Reshaping a nanobody against the helices of FliT

The starting design is a nanobody that sits against a helical face of the flagellar protein FliT from Endozoicomonas montiporae, touching it with all three CDR loops and part of its framework. Every structure and binding outcome described here comes from a prediction model, not from an experiment.

The target sequence: MDEATIAFQEPTMNASDIEQKLKQSYLDLSKAHQKQDWQVLAGLETAAREVISEVADSKVALTRKSQKLLDDLQQLYKEIIQTCQQERSQLQKQIVEGHKRQKALSAYLSQQEQNSSD

The starting nanobody: QVQLQESGGGLVQAGGSLRLSCAASGTTFRIRDMGWYRQAPGKEREFVATIVPGDITDYADSVKGRFTISRDNAKNTVYLQMNSLKPEDTAVYYCAVTVGGPPLRQYWGQGTQVTVSS

Residues are numbered sequentially along each chain, without an antibody numbering scheme. In CDR1, Arg32 and Asp33 hydrogen bond to the target's Tyr26, and Asp33 also bonds to its Ser30. In CDR2, Val52, Pro53 and Ile56 cover a patch around the target's Tyr26 and Leu27, while Asp58 forms a salt bridge with its Lys31. Framework residues Tyr37 and Phe47 meet the target's Gln34 and Lys31, respectively. In CDR3, Leu104 rests among the target's His33, Leu76, Glu79 and Ile80. Each trial alters the parent sequence, meaning the best nanobody so far, and is judged against it.

The first trial changes Pro102 to Tyr in CDR3, and predicted affinity decreases sharply. The proline only grazes the target's Gln82 and Gln86, and the variant has no reliable docked position. Proline restricts the backbone, so it may matter more for loop shape than for contact.

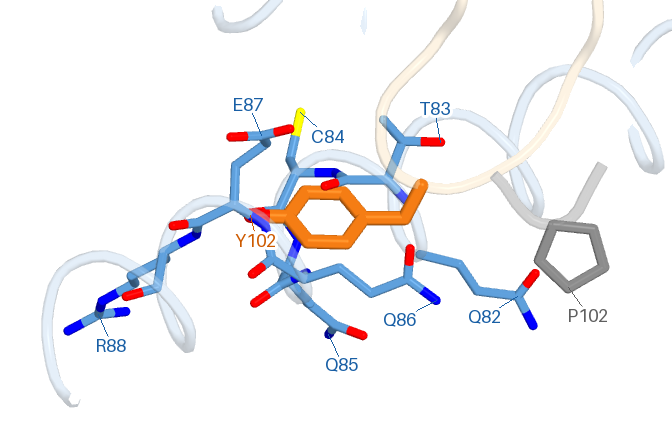
Pro102 to Tyr, overlaid on the parent's pose near target Gln82 and Gln86, with the old side chain gray, the new one orange and target residues blue. The close-ups each come from a single predicted structure, whose polar contacts are dashed; some don't hold up in repeat predictions, and the text doesn't count them.

Trial 2, Gly54 to Ser in CDR2, is expected to hurt. Glycine has no lasting contact, whereas serine touches the target's Lys68 and hydrogen bonds to its Asp72. However, Val52, Pro53 and Tyr37 lose their packing against target Leu27, Tyr26 and Lys35, respectively. In this parent, the new bonds may not repay that loss.

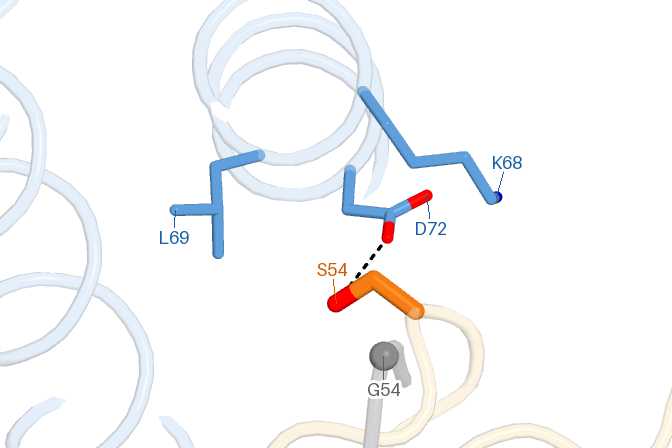
Gly54 to Ser beside target Lys68, Leu69 and Asp72.

Trial 3 changes Gly101 to Pro, with a large decrease in predicted affinity. The glycine just brushes the target's Glu79, and the variant cannot be placed with confidence. Proline removes a backbone NH and limits backbone angles, either of which could upset this loop.

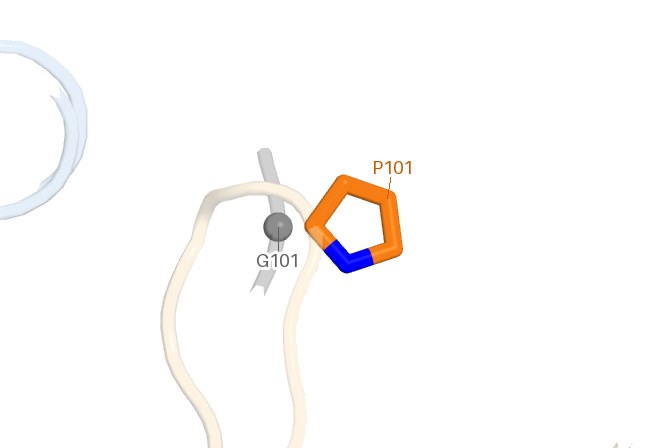
Gly101 to Pro, with no target residue close enough to be drawn.

Trial 4 combines Ile56 to Ser, Gly100 to Asp and Gly101 to Leu, and is expected to hurt badly. No dependable pose emerges. Serine gives up the hydrophobic bulk that meets the target's Lys23, Leu27 and Leu69, and aspartate brings negative charge near its Glu79, but the changes cannot be judged separately.

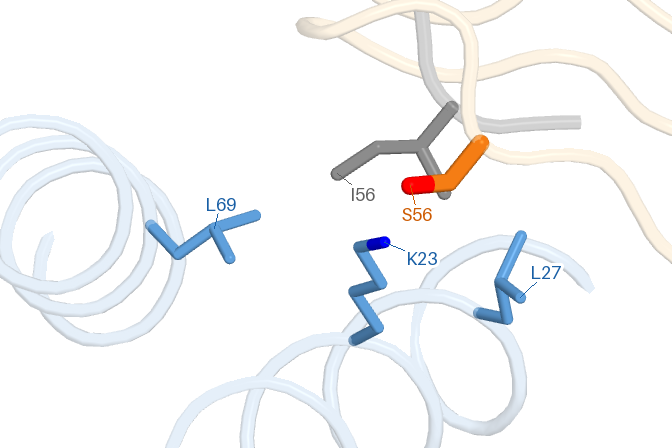
Ile56 to Ser near target Lys23, Leu27 and Leu69.

In trial 5, Gly100 becomes Ser and predicted affinity increases. Both residues only skim the target's Glu79, so the contacts do not explain the gain. A small polar side chain may steady the loop without crowding it. Ser100 joins the parent sequence.

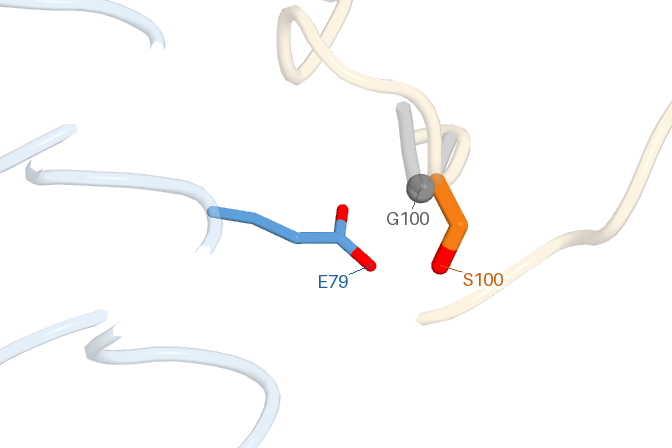
Gly100 to Ser beside target Glu79.

Trial 6 brings Asp58 to Glu, Thr98 to Asp and Pro102 to Ile, and predicted affinity falls steeply. Glu58 keeps the salt bridge to the target's Lys31, Asp98 moves closer to its Gln34, and Ile102 reaches its Glu79 as well as Gln82. Nothing here accounts for the drop, though losing the proline is again a suspect.

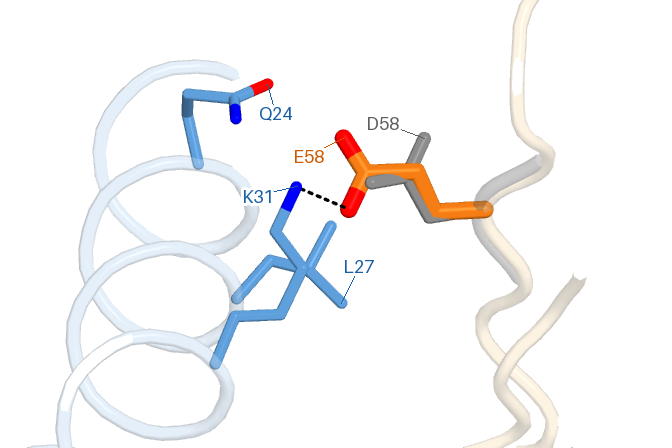
Asp58 to Glu near target Gln24, Leu27 and Lys31.

Asp33 to Glu, Ile56 to Leu and Asp58 to Asn, together in trial 7, are expected to hurt greatly. The model finds no convincing placement. These swaps look mild, but one lengthens the side chain bonded to the target's Tyr26 and Ser30, one reshapes a packing residue, and one removes the charge facing its Lys31. Any could contribute.

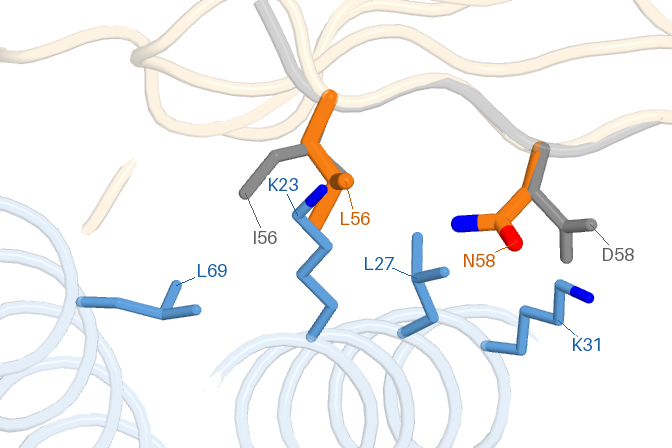
Ile56 to Leu and Asp58 to Asn, overlaid on the parent's pose near target Lys23, Leu27, Lys31 and Leu69.

Trial 8 changes Thr98 to Pro, Ser100 to Arg and Pro102 to Ser, and predicted affinity is far lower. The docking is too uncertain to read. Arginine might seem a natural partner for the target's Glu79, but it arrives with one proline added and another removed, which could reshape CDR3.

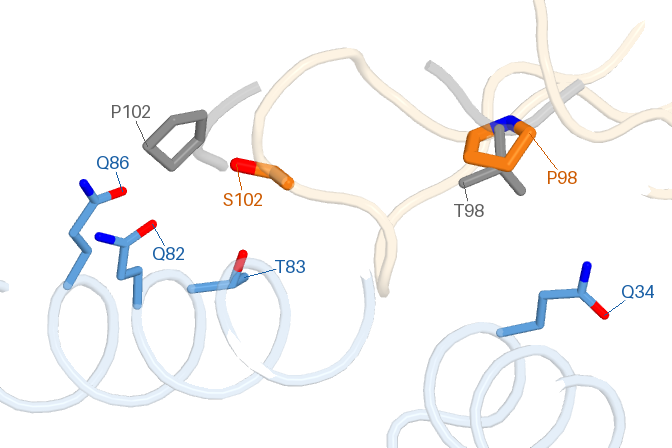
Pro102 to Ser and Thr98 to Pro, overlaid on the parent's pose near target Gln34, Gln82, Thr83 and Gln86.

For trial 9, Gly54 to Ser, Ser100 to Tyr and Arg105 to Lys, the result is a large decrease in predicted affinity. Ser54 hydrogen bonds to the target's Asp72, Tyr100 lies against its Gln75 and Glu79, and position 105 still has no stable contact. Meanwhile Arg32 loses its packing on target Tyr26, and Pro103 on target Thr83. New contacts again come with the loss of existing ones.

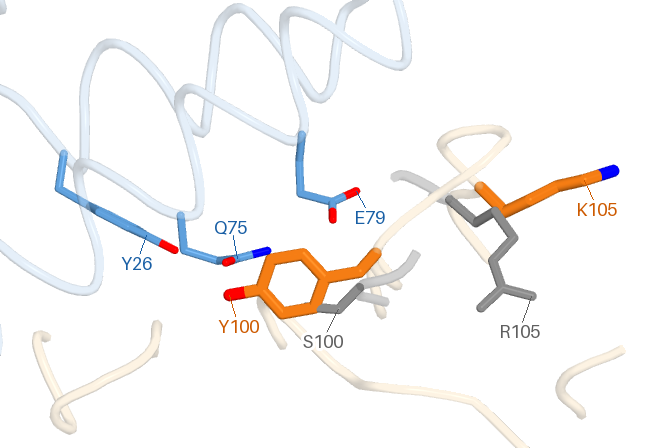
Ser100 to Tyr and Arg105 to Lys, with target Tyr26, Gln75 and Glu79.

Trial 10 tests Pro102 to Tyr in the parent carrying Ser100, and it is expected to hurt severely. The proline rests against the target's Gln82, while the variant again lacks a trustworthy pose. Ser100 does not appear to make the loop more forgiving.

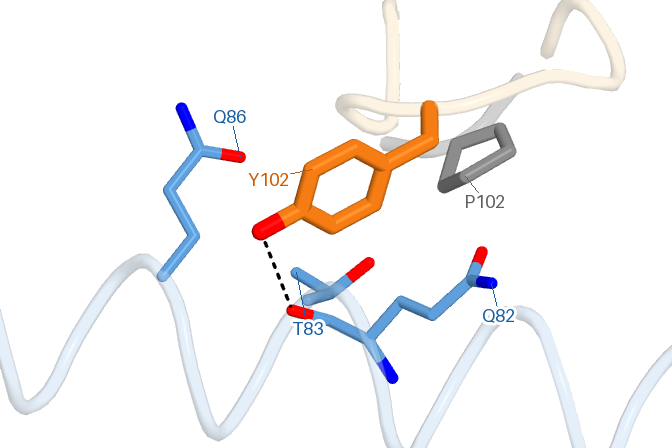
Pro102 to Tyr near target Gln82, Thr83 and Gln86.

Trial 11 changes Gly101 to Glu, leaving predicted affinity essentially unchanged. The glycine's backbone hydrogen bond to the target's Glu79 disappears, as does the packing of Pro102 on its Gln82. The glutamate makes no lasting contact and may simply face solvent. This position can evidently carry a side chain, but the parent keeps its glycine.

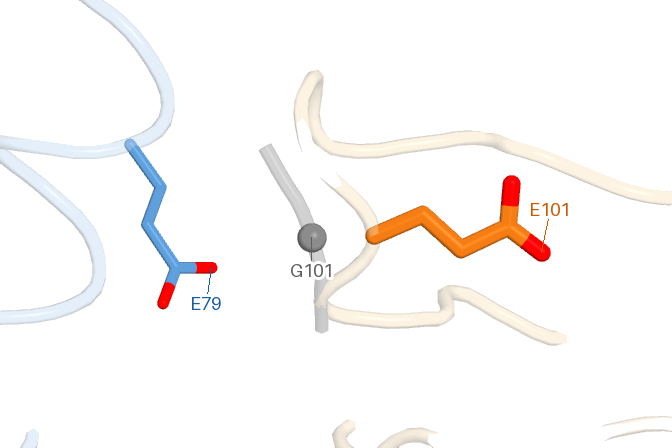
Gly101 to Glu near target Glu79.

Ser100 to Ile, in trial 12, decreases predicted affinity sharply. The serine's light touch on the target's Glu79 gives way to a complex that cannot be confidently modelled. Since this change comes alone, it suggests that a bulky, branched hydrophobic residue fits poorly here.

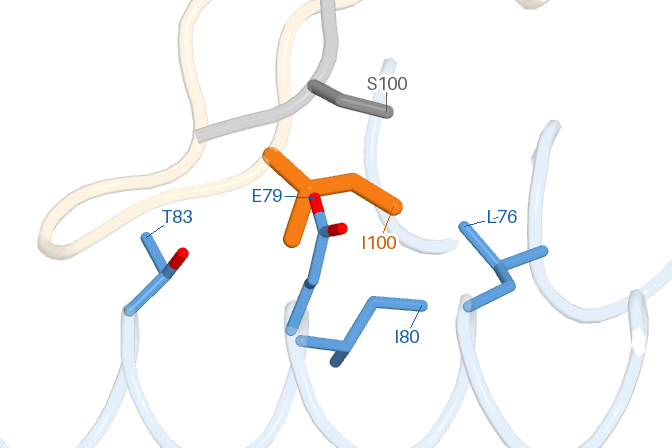
Ser100 to Ile, overlaid on the parent's pose near target Leu76, Glu79, Ile80 and Thr83.

Trial 13 combines Thr98 to Ile, Ser100 to Tyr and Arg105 to Lys, and is expected to hurt considerably. In the parent these positions have little or no target contact, yet the variant finds no settled pose. Bulk at position 100 is a plausible cause, although it is not isolated.

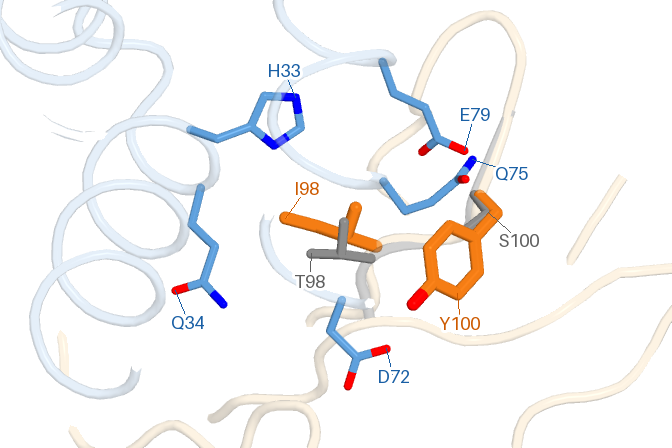
Thr98 to Ile and Ser100 to Tyr, with target His33, Gln34, Gln75 and Glu79.

With Thr28 to Ser, Phe29 to Val and Ser100 to Gly in trial 14, predicted affinity drops heavily. The binding position becomes uncertain. Reverting position 100 presumably gives back the earlier gain. Neither CDR1 residue holds the target in the parent, but a phenylalanine at this position often supports the loop from within.

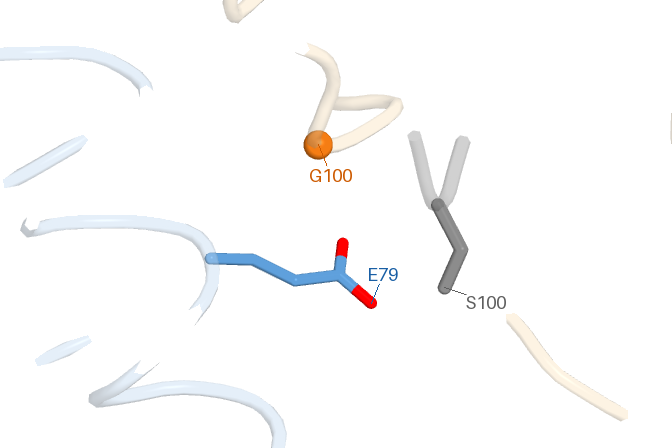
Ser100 to Gly, overlaid on the parent's pose beside target Glu79.

Trial 15 changes Asp58 to Leu, Ser100 to Asp and Leu104 to Trp, and is expected to hurt a great deal. No credible pose results. Each change has a possible cost: no charge to pair with the target's Lys31, an acid beside its Glu79, and a much larger side chain next to its His33.

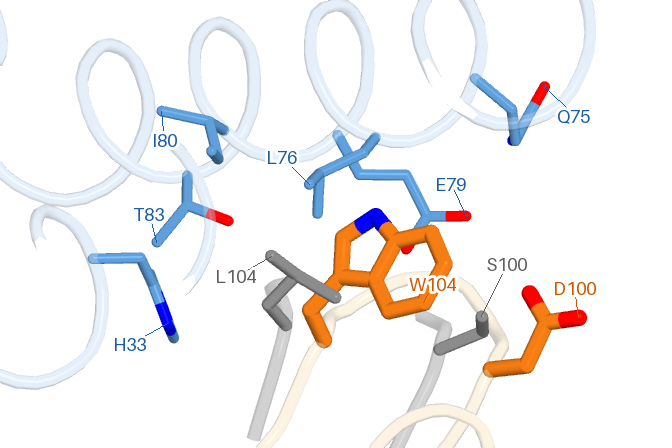
Leu104 to Trp and Ser100 to Asp, overlaid on the parent's pose near target His33, Leu76, Glu79 and Ile80.

Trial 16 changes only Asp58 to Ala, and predicted affinity decreases greatly. Alanine still touches the target's Leu27, but the salt bridge to its Lys31 is gone. That points to the charge pair as important, though the glutamate variant in trial 6 suggests that keeping it is not sufficient.

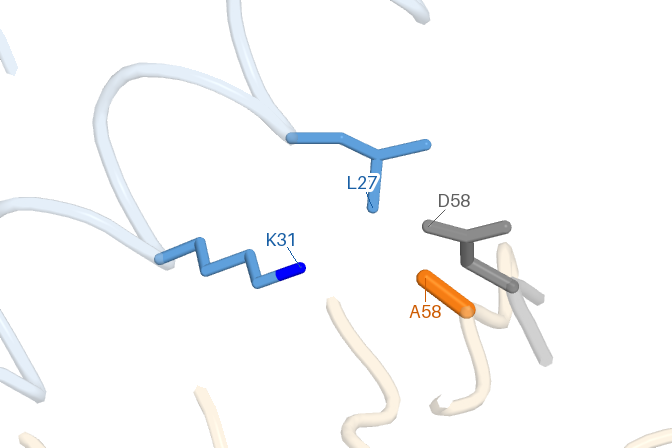
Asp58 to Ala beside target Leu27 and Lys31.

Trial 17 combines Thr28 to Ser, Gly54 to Ser and Ile56 to Val, and is expected to help. Ser28 stays clear of the target, and Ser54 only grazes its Lys68, Leu69 and Asp72. Val56 packs against target Lys23 and Leu27, where the parent's isoleucine meets Lys23 and Leu69. Elsewhere, Ser100 gains a hydrogen bond to target Glu79, and Arg32 leaves target Leu76. The smaller valine may help CDR2 accommodate Ser54, which was unfavorable alone, but no single change can take the credit. All three enter the parent sequence.

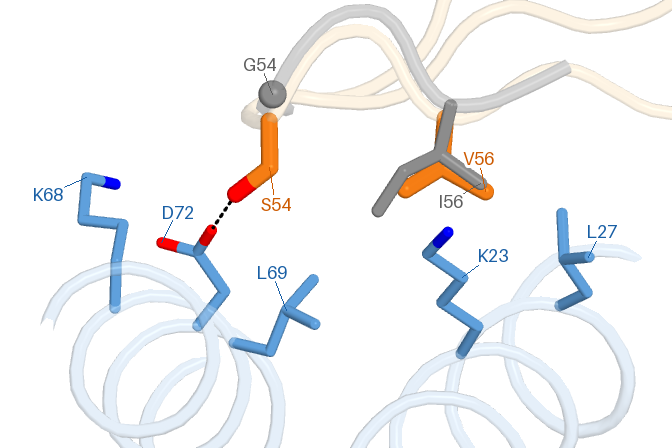
Ile56 to Val and Gly54 to Ser, with target Lys23, Leu27, Lys68, Leu69 and Asp72.

In trial 18, Pro102 to Tyr in this new parent brings a large decrease in predicted affinity. Where proline has only glancing contact, tyrosine lies against the target's Glu79, Gln82 and Gln86 and hydrogen bonds to Gln82. Ser54 also gains contacts, and Arg32 swaps its bond to target Gln75 for one to Tyr26. But Tyr37 lets go of target Gln34, suggesting that the tyrosine is accommodated at the framework's expense.

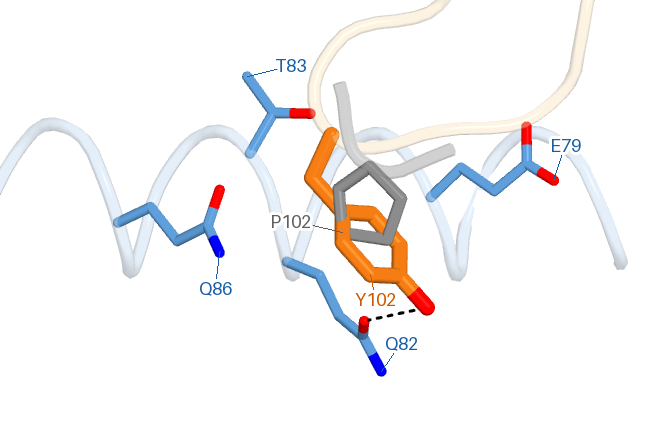
Pro102 to Tyr, with the parent overlaid on the new pose near target Glu79, Gln82, Thr83 and Gln86.

Trial 19 changes Arg30 to Ser, Ile31 to Pro and Pro102 to Tyr, and is expected to hurt substantially. Binder positions 30 and 31 have no stable contact before or after, while Tyr102 rests on the target's Gln86. The nanobody shifts, Arg32 trades target Gln75 for target Ser30, and Ser54 gains contacts. Tyr37 again loses target Gln34, echoing the tyrosine's effect alone.

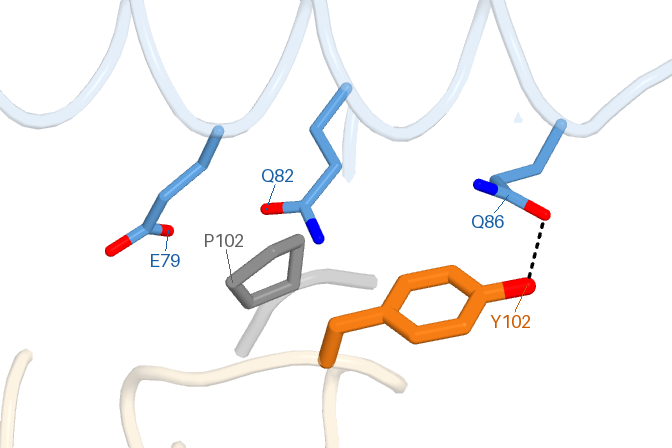
Pro102 to Tyr near target Glu79, Gln82 and Gln86.

The best design overall comes from trial 17 and carries Thr28 to Ser, Gly54 to Ser, Ile56 to Val and Gly100 to Ser. Its predicted affinity is far higher than the starting design's, although confidence in the modelled interface is only moderate.

The final nanobody: QVQLQESGGGLVQAGGSLRLSCAASGTSFRIRDMGWYRQAPGKEREFVATIVPSDVTDYADSVKGRFTISRDNAKNTVYLQMNSLKPEDTAVYYCAVTVSGPPLRQYWGQGTQVTVSS

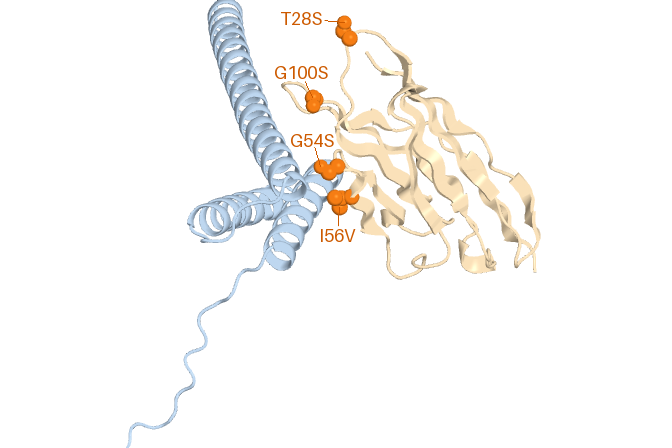
The whole final complex, with the target pale blue, the binder pale orange and side chains that differ from the start as orange spheres.

The predictions favor a binder that covers the target's Tyr26 and Leu27 with compact hydrophobic residues, here Val52, Pro53 and Val56, and pairs its Lys31 with an acid, Asp58. Around these, Asp33 hydrogen bonds to target Tyr26 and Ser30, Tyr37 holds target Gln34, and Phe47 lies against target Lys31. The target's Glu79 is met by a salt bridge from Arg32 and hydrogen bonds from Ser100 and the Gly101 backbone, while Leu104 packs by target His33 and bonds through its backbone to target Thr83. Many of these binder residues are never varied alone, so their roles are inferred from the model.

The predictions also favor a small polar residue at binder position 100 and proline at 102, with Ser54 favored only alongside Ser28 and Val56. They argue against bulk at 100, proline at 101, tyrosine at 102, removing the charge at 58, and adding new contacts that loosen the existing hold on the target's Tyr26, Leu27 or Gln34.